Interviewer: The target is a glutaredoxin domain-containing protein from Mortierellaceae.

Target sequence: MIDTNRIMVFSKTYCPYSAGAKKLLKSYTNDFKVLEVDLEEDGDNIKKVLTRITNGHSTYPSIFFNGESIGGKDKLQAMEDRAELKSRLESLGVSMVQ

Starting nanobody, numbered sequentially along the chain: QVKLEESGGGLVQAGRSLRLSCAASEHILEIFNMGWFRQAPGKERESVAVINWRFGDTSYADSVKGRFTISRDNAKKTLYLQMNSLKPEDTAVYYCAARLFGRRRFDSWGQGTQVTVSS

A model of the two together, with the target as the first chain:
């Protein structure tokens, strides 16, 4: 089965947690897509949708692996701290940088 | 579930083109990816093309690369498949499908539209 956009990060340009999440992901892969919600005309609607589809995650970053919410920066960092992030990213089939 | 309705199928000569459309309604904001799938007689259903609804990034099966183009119009809530240089082996029922955030597979499907390519 073919697929696309396996990693999506909803972000705000001024948010240090969003910046940290992007930096951590970039240490493993460039194969992720970022939407800077504060630059979008429909940003308020995006926030409402994100909150609904994640059952209450209303802060940034909001991170999705293969369409599934994994939460924000703290959850991403926890995967890294458990030495699980690299293997989880590899399982998504994204291009890795090493 | 997303309600999906395909149109644009038919009988067409090899080498010619056809454009499929898929109207989507309900739960549109929850769509992660949409795609076109096809099933030829006696064969398993296969993915043809996938598009990310928000970003528009696409992916294609090798058998259709360079000939088929998937696209969408968010304002019209419509998915398209432009099929150029059609071959008899493209003959199949074509299905529009949606995969919502939080789902592991495409689980919203249209009824299908027949495409028949004659030599």
């Amino acid at each position: 089965m073919i697929d696309t956009n396996r990693i999506m990060v909803f972000s705000k340009t001024y948010c240090p947690y969003s910046a940290g999440a992007k930096k951590l992901l970039k240490s493993y892969t460039n194969d992720f897509k970022v939407l800077e919600v504060d630059l979008e005309e429909d940003g308020d609607n995006i926030k409402k949708v994100l909150t609904r589809i994640t059952n209450g995650h209303s802060t940034y970053p909001s991170i999705f692996f293969n369409g599934e919410s994994i939460g924000g920066k703290d959850k991403l960092q926890a995967m890294e701290d458990r030495a699980e992030l690299k293997s989880r990213l590899e399982s998504l089939g994204v291009s890795m940088v090493q | 579930q997303v309600k999906l309705e395909e149109s644009g199928g038919g009988l067409v000569q090899a080498g010619r083109s056809l454009r499929l459309s898929c109207a989507a309604s309900e739960h549109i904001l929850e769509i992660f990816n949409m795609g076109w799938f096809r099933q030829a007689p006696g064969k398993e259903r296969e993915s043809v093309a996938v598009i990310n609804w928000r970003f528009g990034d696409t992916s294609y099966a090798d058998s259709v690369k360079g000939r088929f183009t998937i696209s969408r119009d968010n304002a019209k809530k419509t998915l398209y498949l432009q099929m150029n240089s059609l071959k008899p082996e493209d003959t199949a029922v074509y299905y529009c499908a949606a995969r919502l955030f939080g789902r592991r597979r495409f689980d919203s499907w249209g009824q299908g539209t027949q495409v028949t390519v004659s030599s």

Designer: All structures and binding outcomes here are computed predictions, not measurements.

Interviewer: What do N33L and M34L in the binder's CDR1 do?

Designer: The result is expected to be a stronger binder and becomes the baseline. N33 hydrogen-bonds to target D3 and T4's backbone, whereas leucine rests against T4. Position 34 makes no steady contact either way. Binder N52 and S59 gain hydrogen bonds while R99 loses a salt bridge, so the benefit may be indirect.

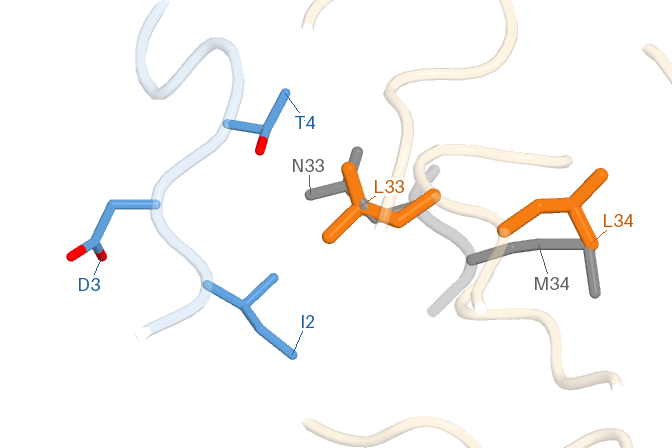
N33L and M34L near target I2, D3 and T4, with old side chains gray, new ones orange and target residues blue. The close-ups each come from a single predicted structure, whose polar contacts are dashed; the text follows the consensus of the predictions, so the two can differ.

Interviewer: And F32N, also in CDR1?

Designer: A much weaker binder is expected. F32 lies against target M8, N66 and G67, and with asparagine no reliable binding arrangement emerges. A small polar group probably cannot replace the ring's broad surface.

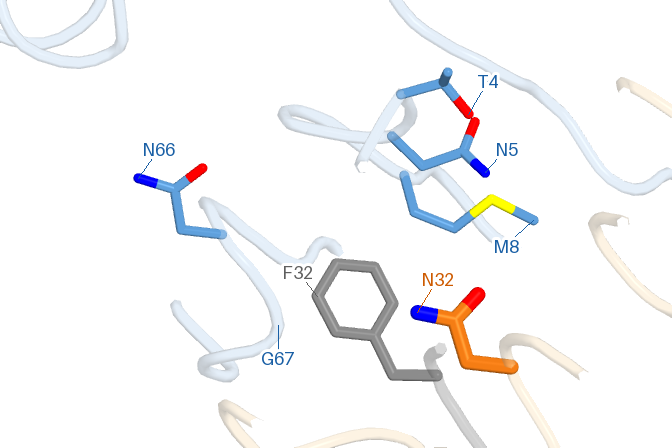
F32N beside target M8, N66 and G67.

Interviewer: What about D57Y and S59L in CDR2?

Designer: That pair is expected to bind far more weakly. D57 forms a salt bridge with target K33 and a hydrogen bond to N5, while S59 bonds to target M1's backbone. The changes remove a charge and a small hydroxyl side chain, and the complex becomes uncertain.

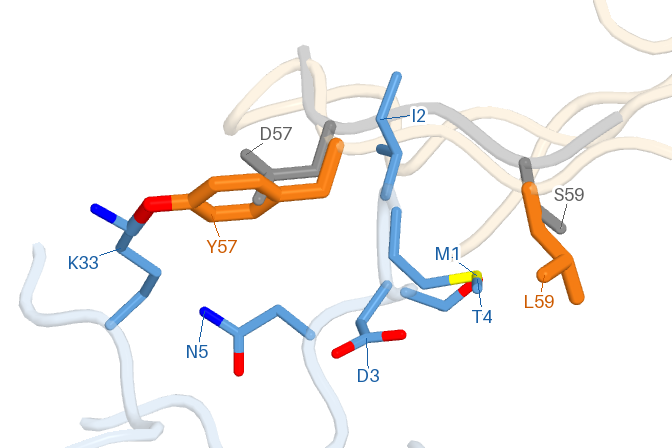
D57Y and S59L near target M1, N5 and K33.

Interviewer: The next round combines L33I, S59D and CDR3's F101Q.

Designer: Expect a much weaker binder, with no dependable placement. F101 sits against target M8, I53, F64 and G67, a largely hydrophobic patch that glutamine should suit poorly. Disturbing the contacts at 33 and 59 could also contribute.

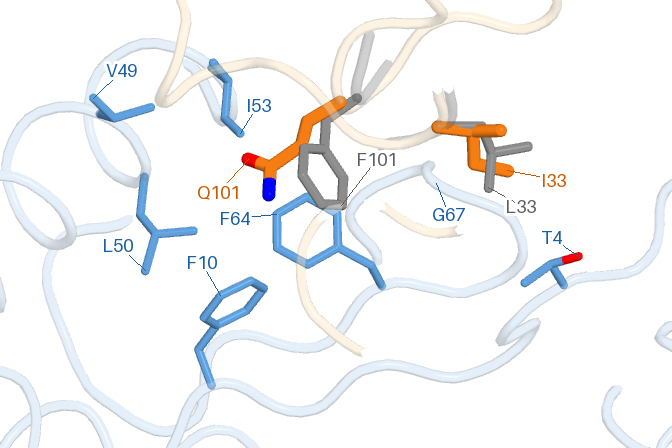
F101Q and L33I laid onto the earlier pose, near target T4, I53 and F64.

Interviewer: How do E30I, L33I and F55I fare?

Designer: They are expected to give a far weaker binder. Isoleucine cannot keep E30's salt bridge to target R52, and it lacks the flat ring that F55 spreads over target M8, K33, V34 and L35. The fit is too uncertain to assign blame.

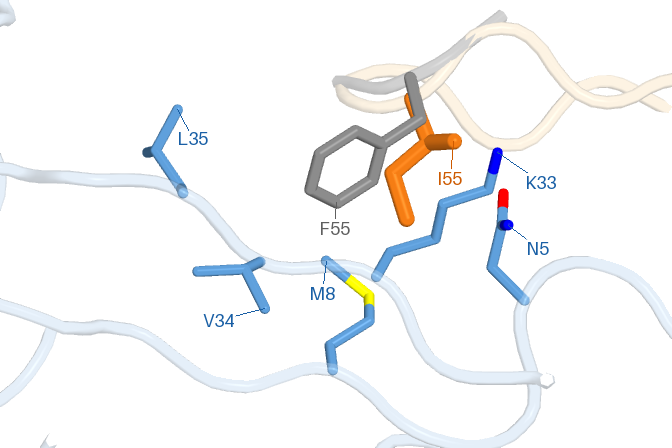
F55I laid onto the earlier pose, beside target M8, K33, V34 and L35.

Interviewer: And L29W, F32N and N52I?

Designer: Predicted binding is much weaker, without a trustworthy structure. L29 touches target N45 and V49, and binder N52 hydrogen-bonds to target N5. Since F32N is damaging alone, we learn little about the other changes.

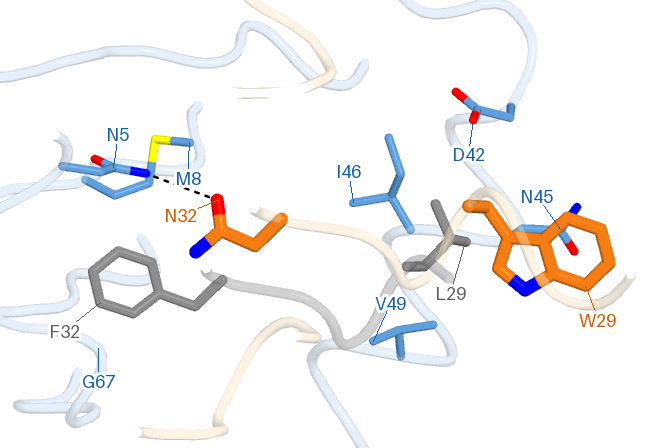
L29W and F32N near target M8, N45 and V49.

Interviewer: What happens with E30Y, F55Q and D57T?

Designer: A far weaker binder is expected, and its position is unresolved. The changes remove the charges pairing with target R52 and K33 and put a polar group where F55 covers hydrophobic surface. Any of these could matter.

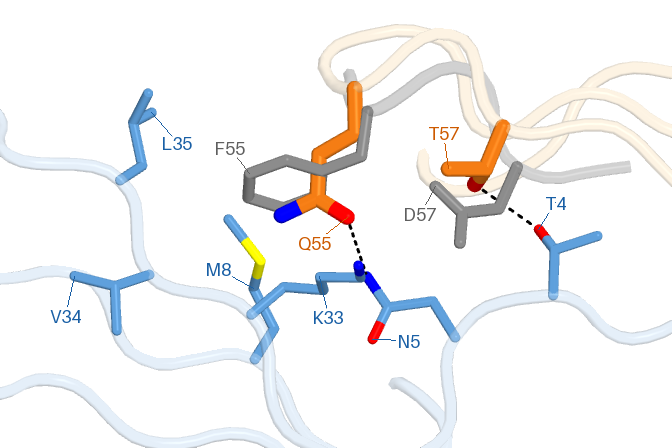
F55Q and D57T near target N5, K33 and L35.

Interviewer: What does D57Y do alone?

Designer: It too is expected to be a much weaker binder. Tyrosine still touches target N5 and hydrogen-bonds to K33, but the salt bridge disappears, as do hydrogen bonds from binder N52 and S59. This suggests a compact acid suits the site better than a bulky neutral ring.

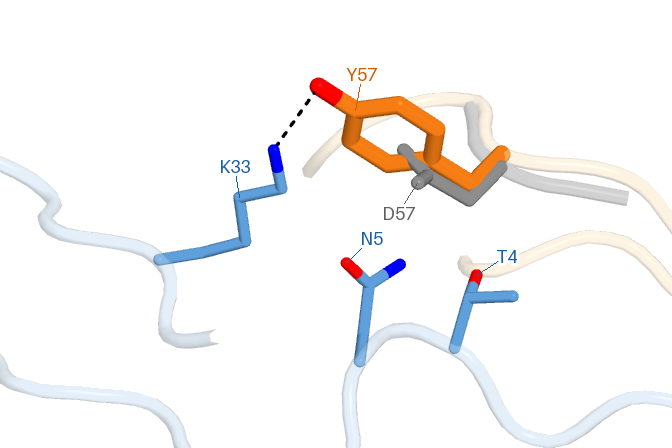
D57Y beside target T4, N5 and K33.

Interviewer: Now E30D, N52D and F55M?

Designer: The prediction is much weaker binding, with no convincing arrangement. Aspartate may fall short of target R52, another acid arrives beside target N5, and methionine replaces F55's rigid ring. Even conservative changes can be costly together.

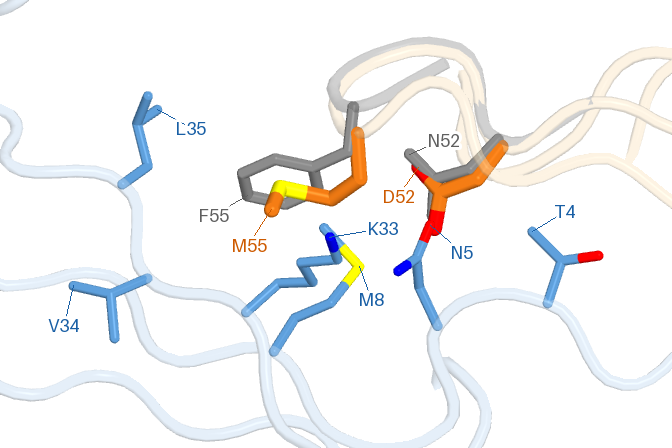
F55M and N52D laid onto the earlier pose, near target N5, M8 and L35.

Interviewer: What about R54Y in CDR2?

Designer: This is expected to be a stronger binder, and it becomes the baseline. Arginine touches target L35 and pairs with E40, while tyrosine covers target M8, F10, L35 and I46. That hydrophobic coverage apparently outweighs losing both this salt bridge and one between binder R104 and target E68.

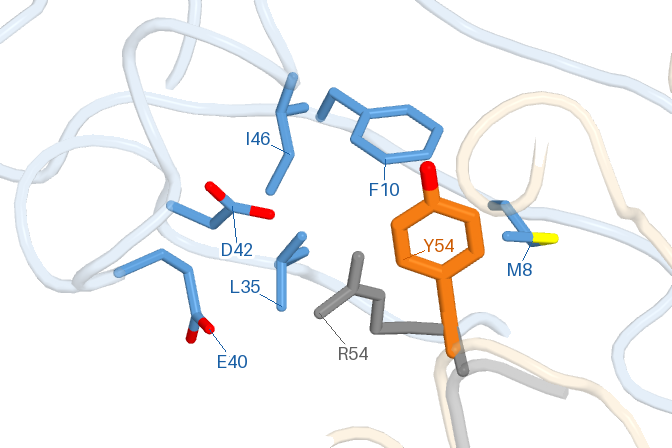
R54Y among target M8, F10, L35, E40 and I46.

Interviewer: And F32H, L33F and F106I?

Designer: Together they make for a much weaker predicted binder. Histidine keeps target N66 and G67 but loses M8, again suggesting that position 32 needs a hydrophobic ring. F33 meets target D3 where leucine grazed T4, and position 106 has no steady contact. Binder R99 also loses its bond to target N66's backbone.

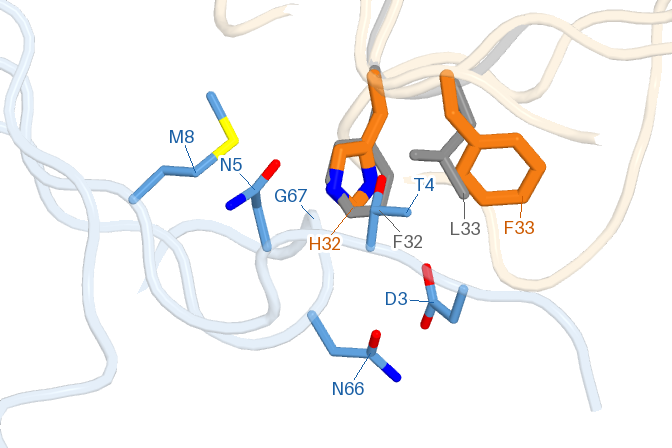
F32H and L33F near target D3, M8, N66 and G67.

Interviewer: How about F32T, V50L and S59F?

Designer: The variant is expected to bind far more weakly and has no credible placement. Threonine gives up F32's ring. V50 and S59 only brush the target's N-terminal segment, where larger side chains might crowd it.

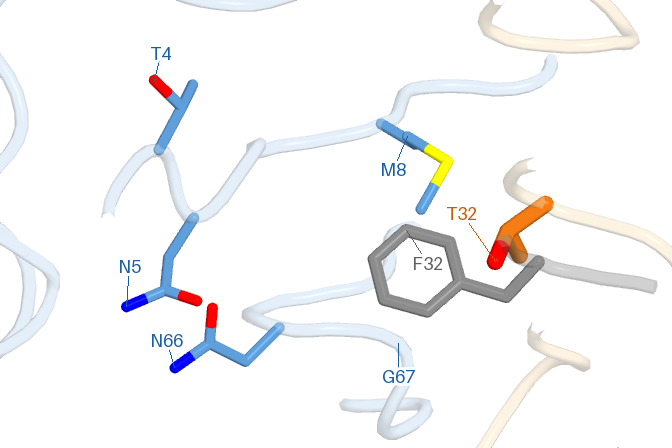
F32T beside target M8, N66 and G67.

Interviewer: Then F32N, N52L and Y54F?

Designer: Again a much weaker binder is expected, with an uncertain complex. Leucine cannot hydrogen-bond to target N5 as binder N52 does, and position 54 loses its hydroxyl, but F32N could explain the result alone.

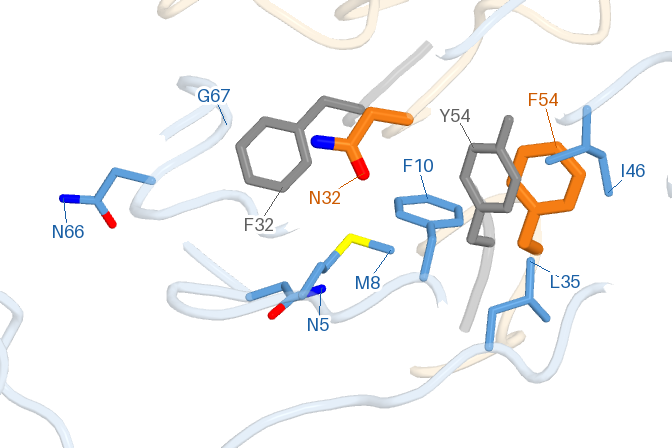
Y54F and F32N near target M8, F10, L35 and N66.

Interviewer: What if Y54F comes with E30S?

Designer: That is expected to be a weaker binder. F54 touches the same target residues as tyrosine, while S30 trades the salt bridge with target R52 for a hydrogen bond and loses contact with I53. I suspect the lost charge, though the missing hydroxyl may count too.

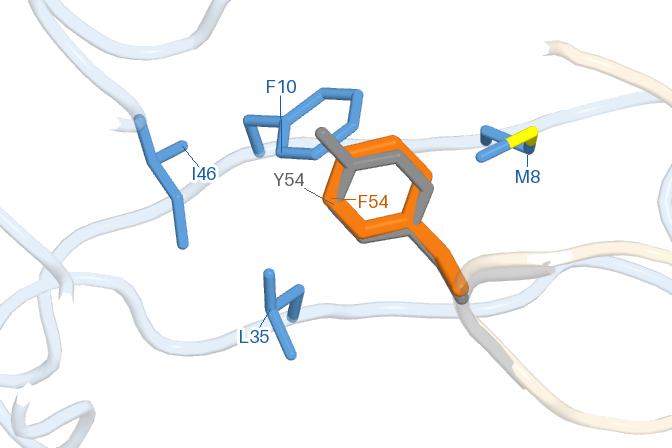
Y54F against target M8, F10, L35 and I46.

Interviewer: This round brings I28M, N52G and R104P, one in each CDR.

Designer: A stronger binder is expected, so all three enter the baseline. None of the new residues steadily touches the target, and glycine gives up the bond to target N5. However, binder F32 and L33 now meet target R6, and D57 switches its salt bridge from target K33 to R6. Removing the side chain at 52 may allow this rearrangement, but no change is isolated.

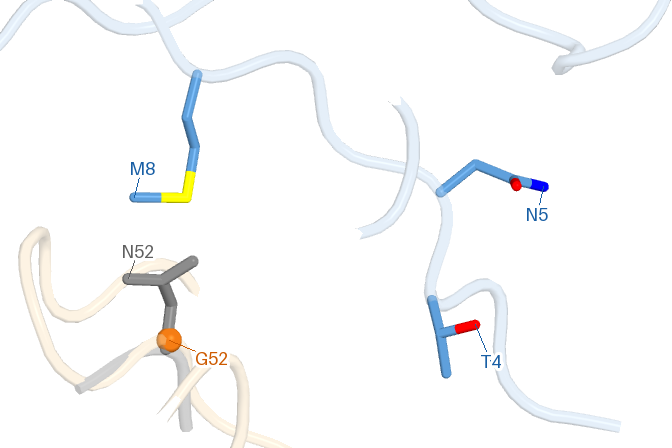
N52G near target T4, N5 and M8.

Interviewer: And L29Y with D57N?

Designer: Expected binding is much weaker. Tyrosine keeps target I46 and V49 and bonds to D42, but loses N45. N57 bonds to target N5 instead of pairing with R6, and binder F32 and L33 lose R6 too. As with D57Y, the missing charge is a plausible cause.

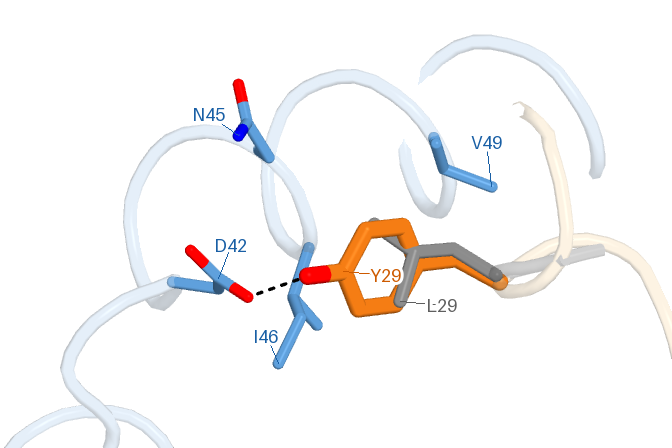
L29Y beside target D42, N45, I46 and V49.

Interviewer: What of Y54I and G102D?

Designer: They are expected to yield a far weaker binder. Isoleucine retains target M8 and F10 but no longer reaches L35. In CDR3, D102 keeps glycine's backbone bond to target G67 and adds a bond to S69's backbone. Several contacts with target R6 vanish, so the cost may extend beyond the lost ring.

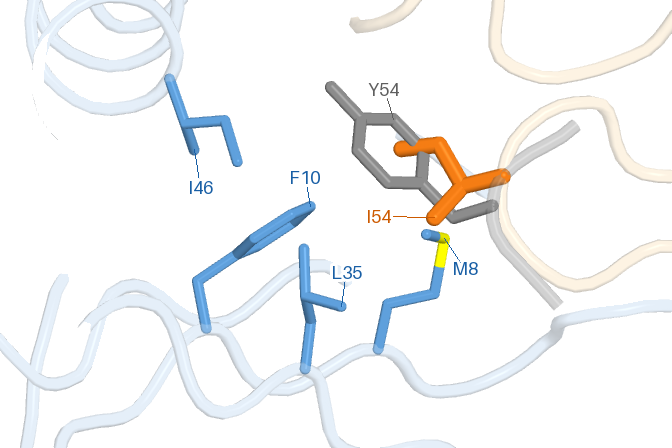
Y54I near target M8, F10, L35 and I46.

Interviewer: And F32T with F55H?

Designer: The prediction is a much weaker binder whose placement is unreliable. Both phenylalanines touch target M8, and smaller, more polar replacements probably cover that region poorly.

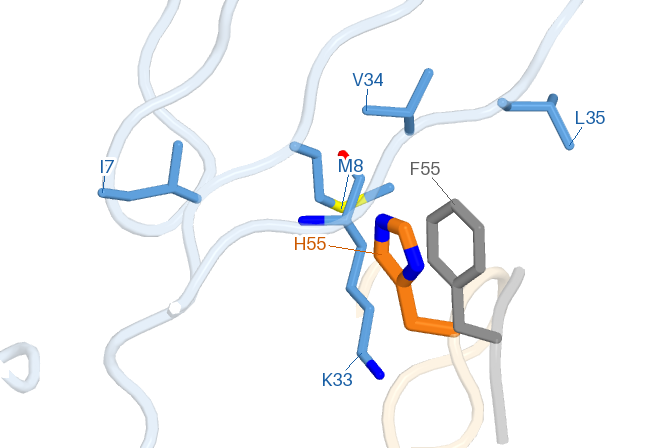
F55H laid onto the earlier pose, beside target M8, K33, V34 and L35.

Interviewer: Which design comes out best overall?

Designer: The one carrying I28M, N33L, M34L, N52G, R54Y and R104P. It is expected to be a much stronger binder than the start, with a confidently modelled interface.

Final sequence: QVKLEESGGGLVQAGRSLRLSCAASEHMLEIFLLGWFRQAPGKERESVAVIGWYFGDTSYADSVKGRFTISRDNAKKTLYLQMNSLKPEDTAVYYCAARLFGRPRFDSWGQGTQVTVSS

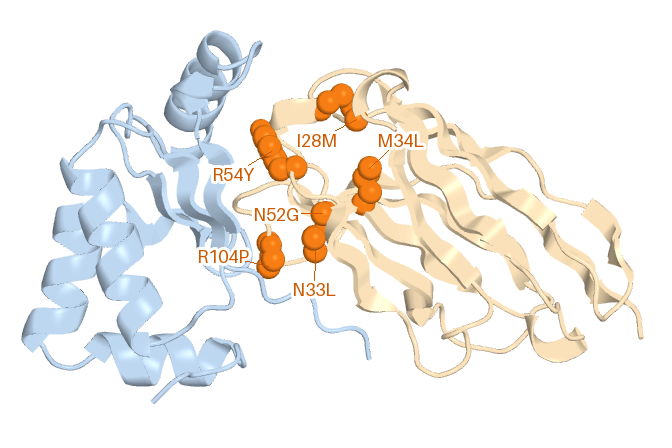
The final complex, with the target pale blue, the binder pale orange and side chains differing from the start as orange spheres.

Interviewer: What does this target want from a binder?

Designer: The predictions favor aromatic rings at binder positions 32, 54, 55 and 101, covering the hydrophobic surface around target M8, F10, L35 and F64. The evidence is most direct for F32 and Y54, since F55 and F101 change only alongside other residues.

Around that core, they favor acids at binder 30 and 57, facing target R52 and R6. Binder L29 and L33 add packing, while R99 and G102 hydrogen-bond to target N66 and G67. Glycine at 52 fits, though its own contribution is unknown. The predictions argue against shrinking the rings, making them more polar, or neutralizing those acids, especially D57.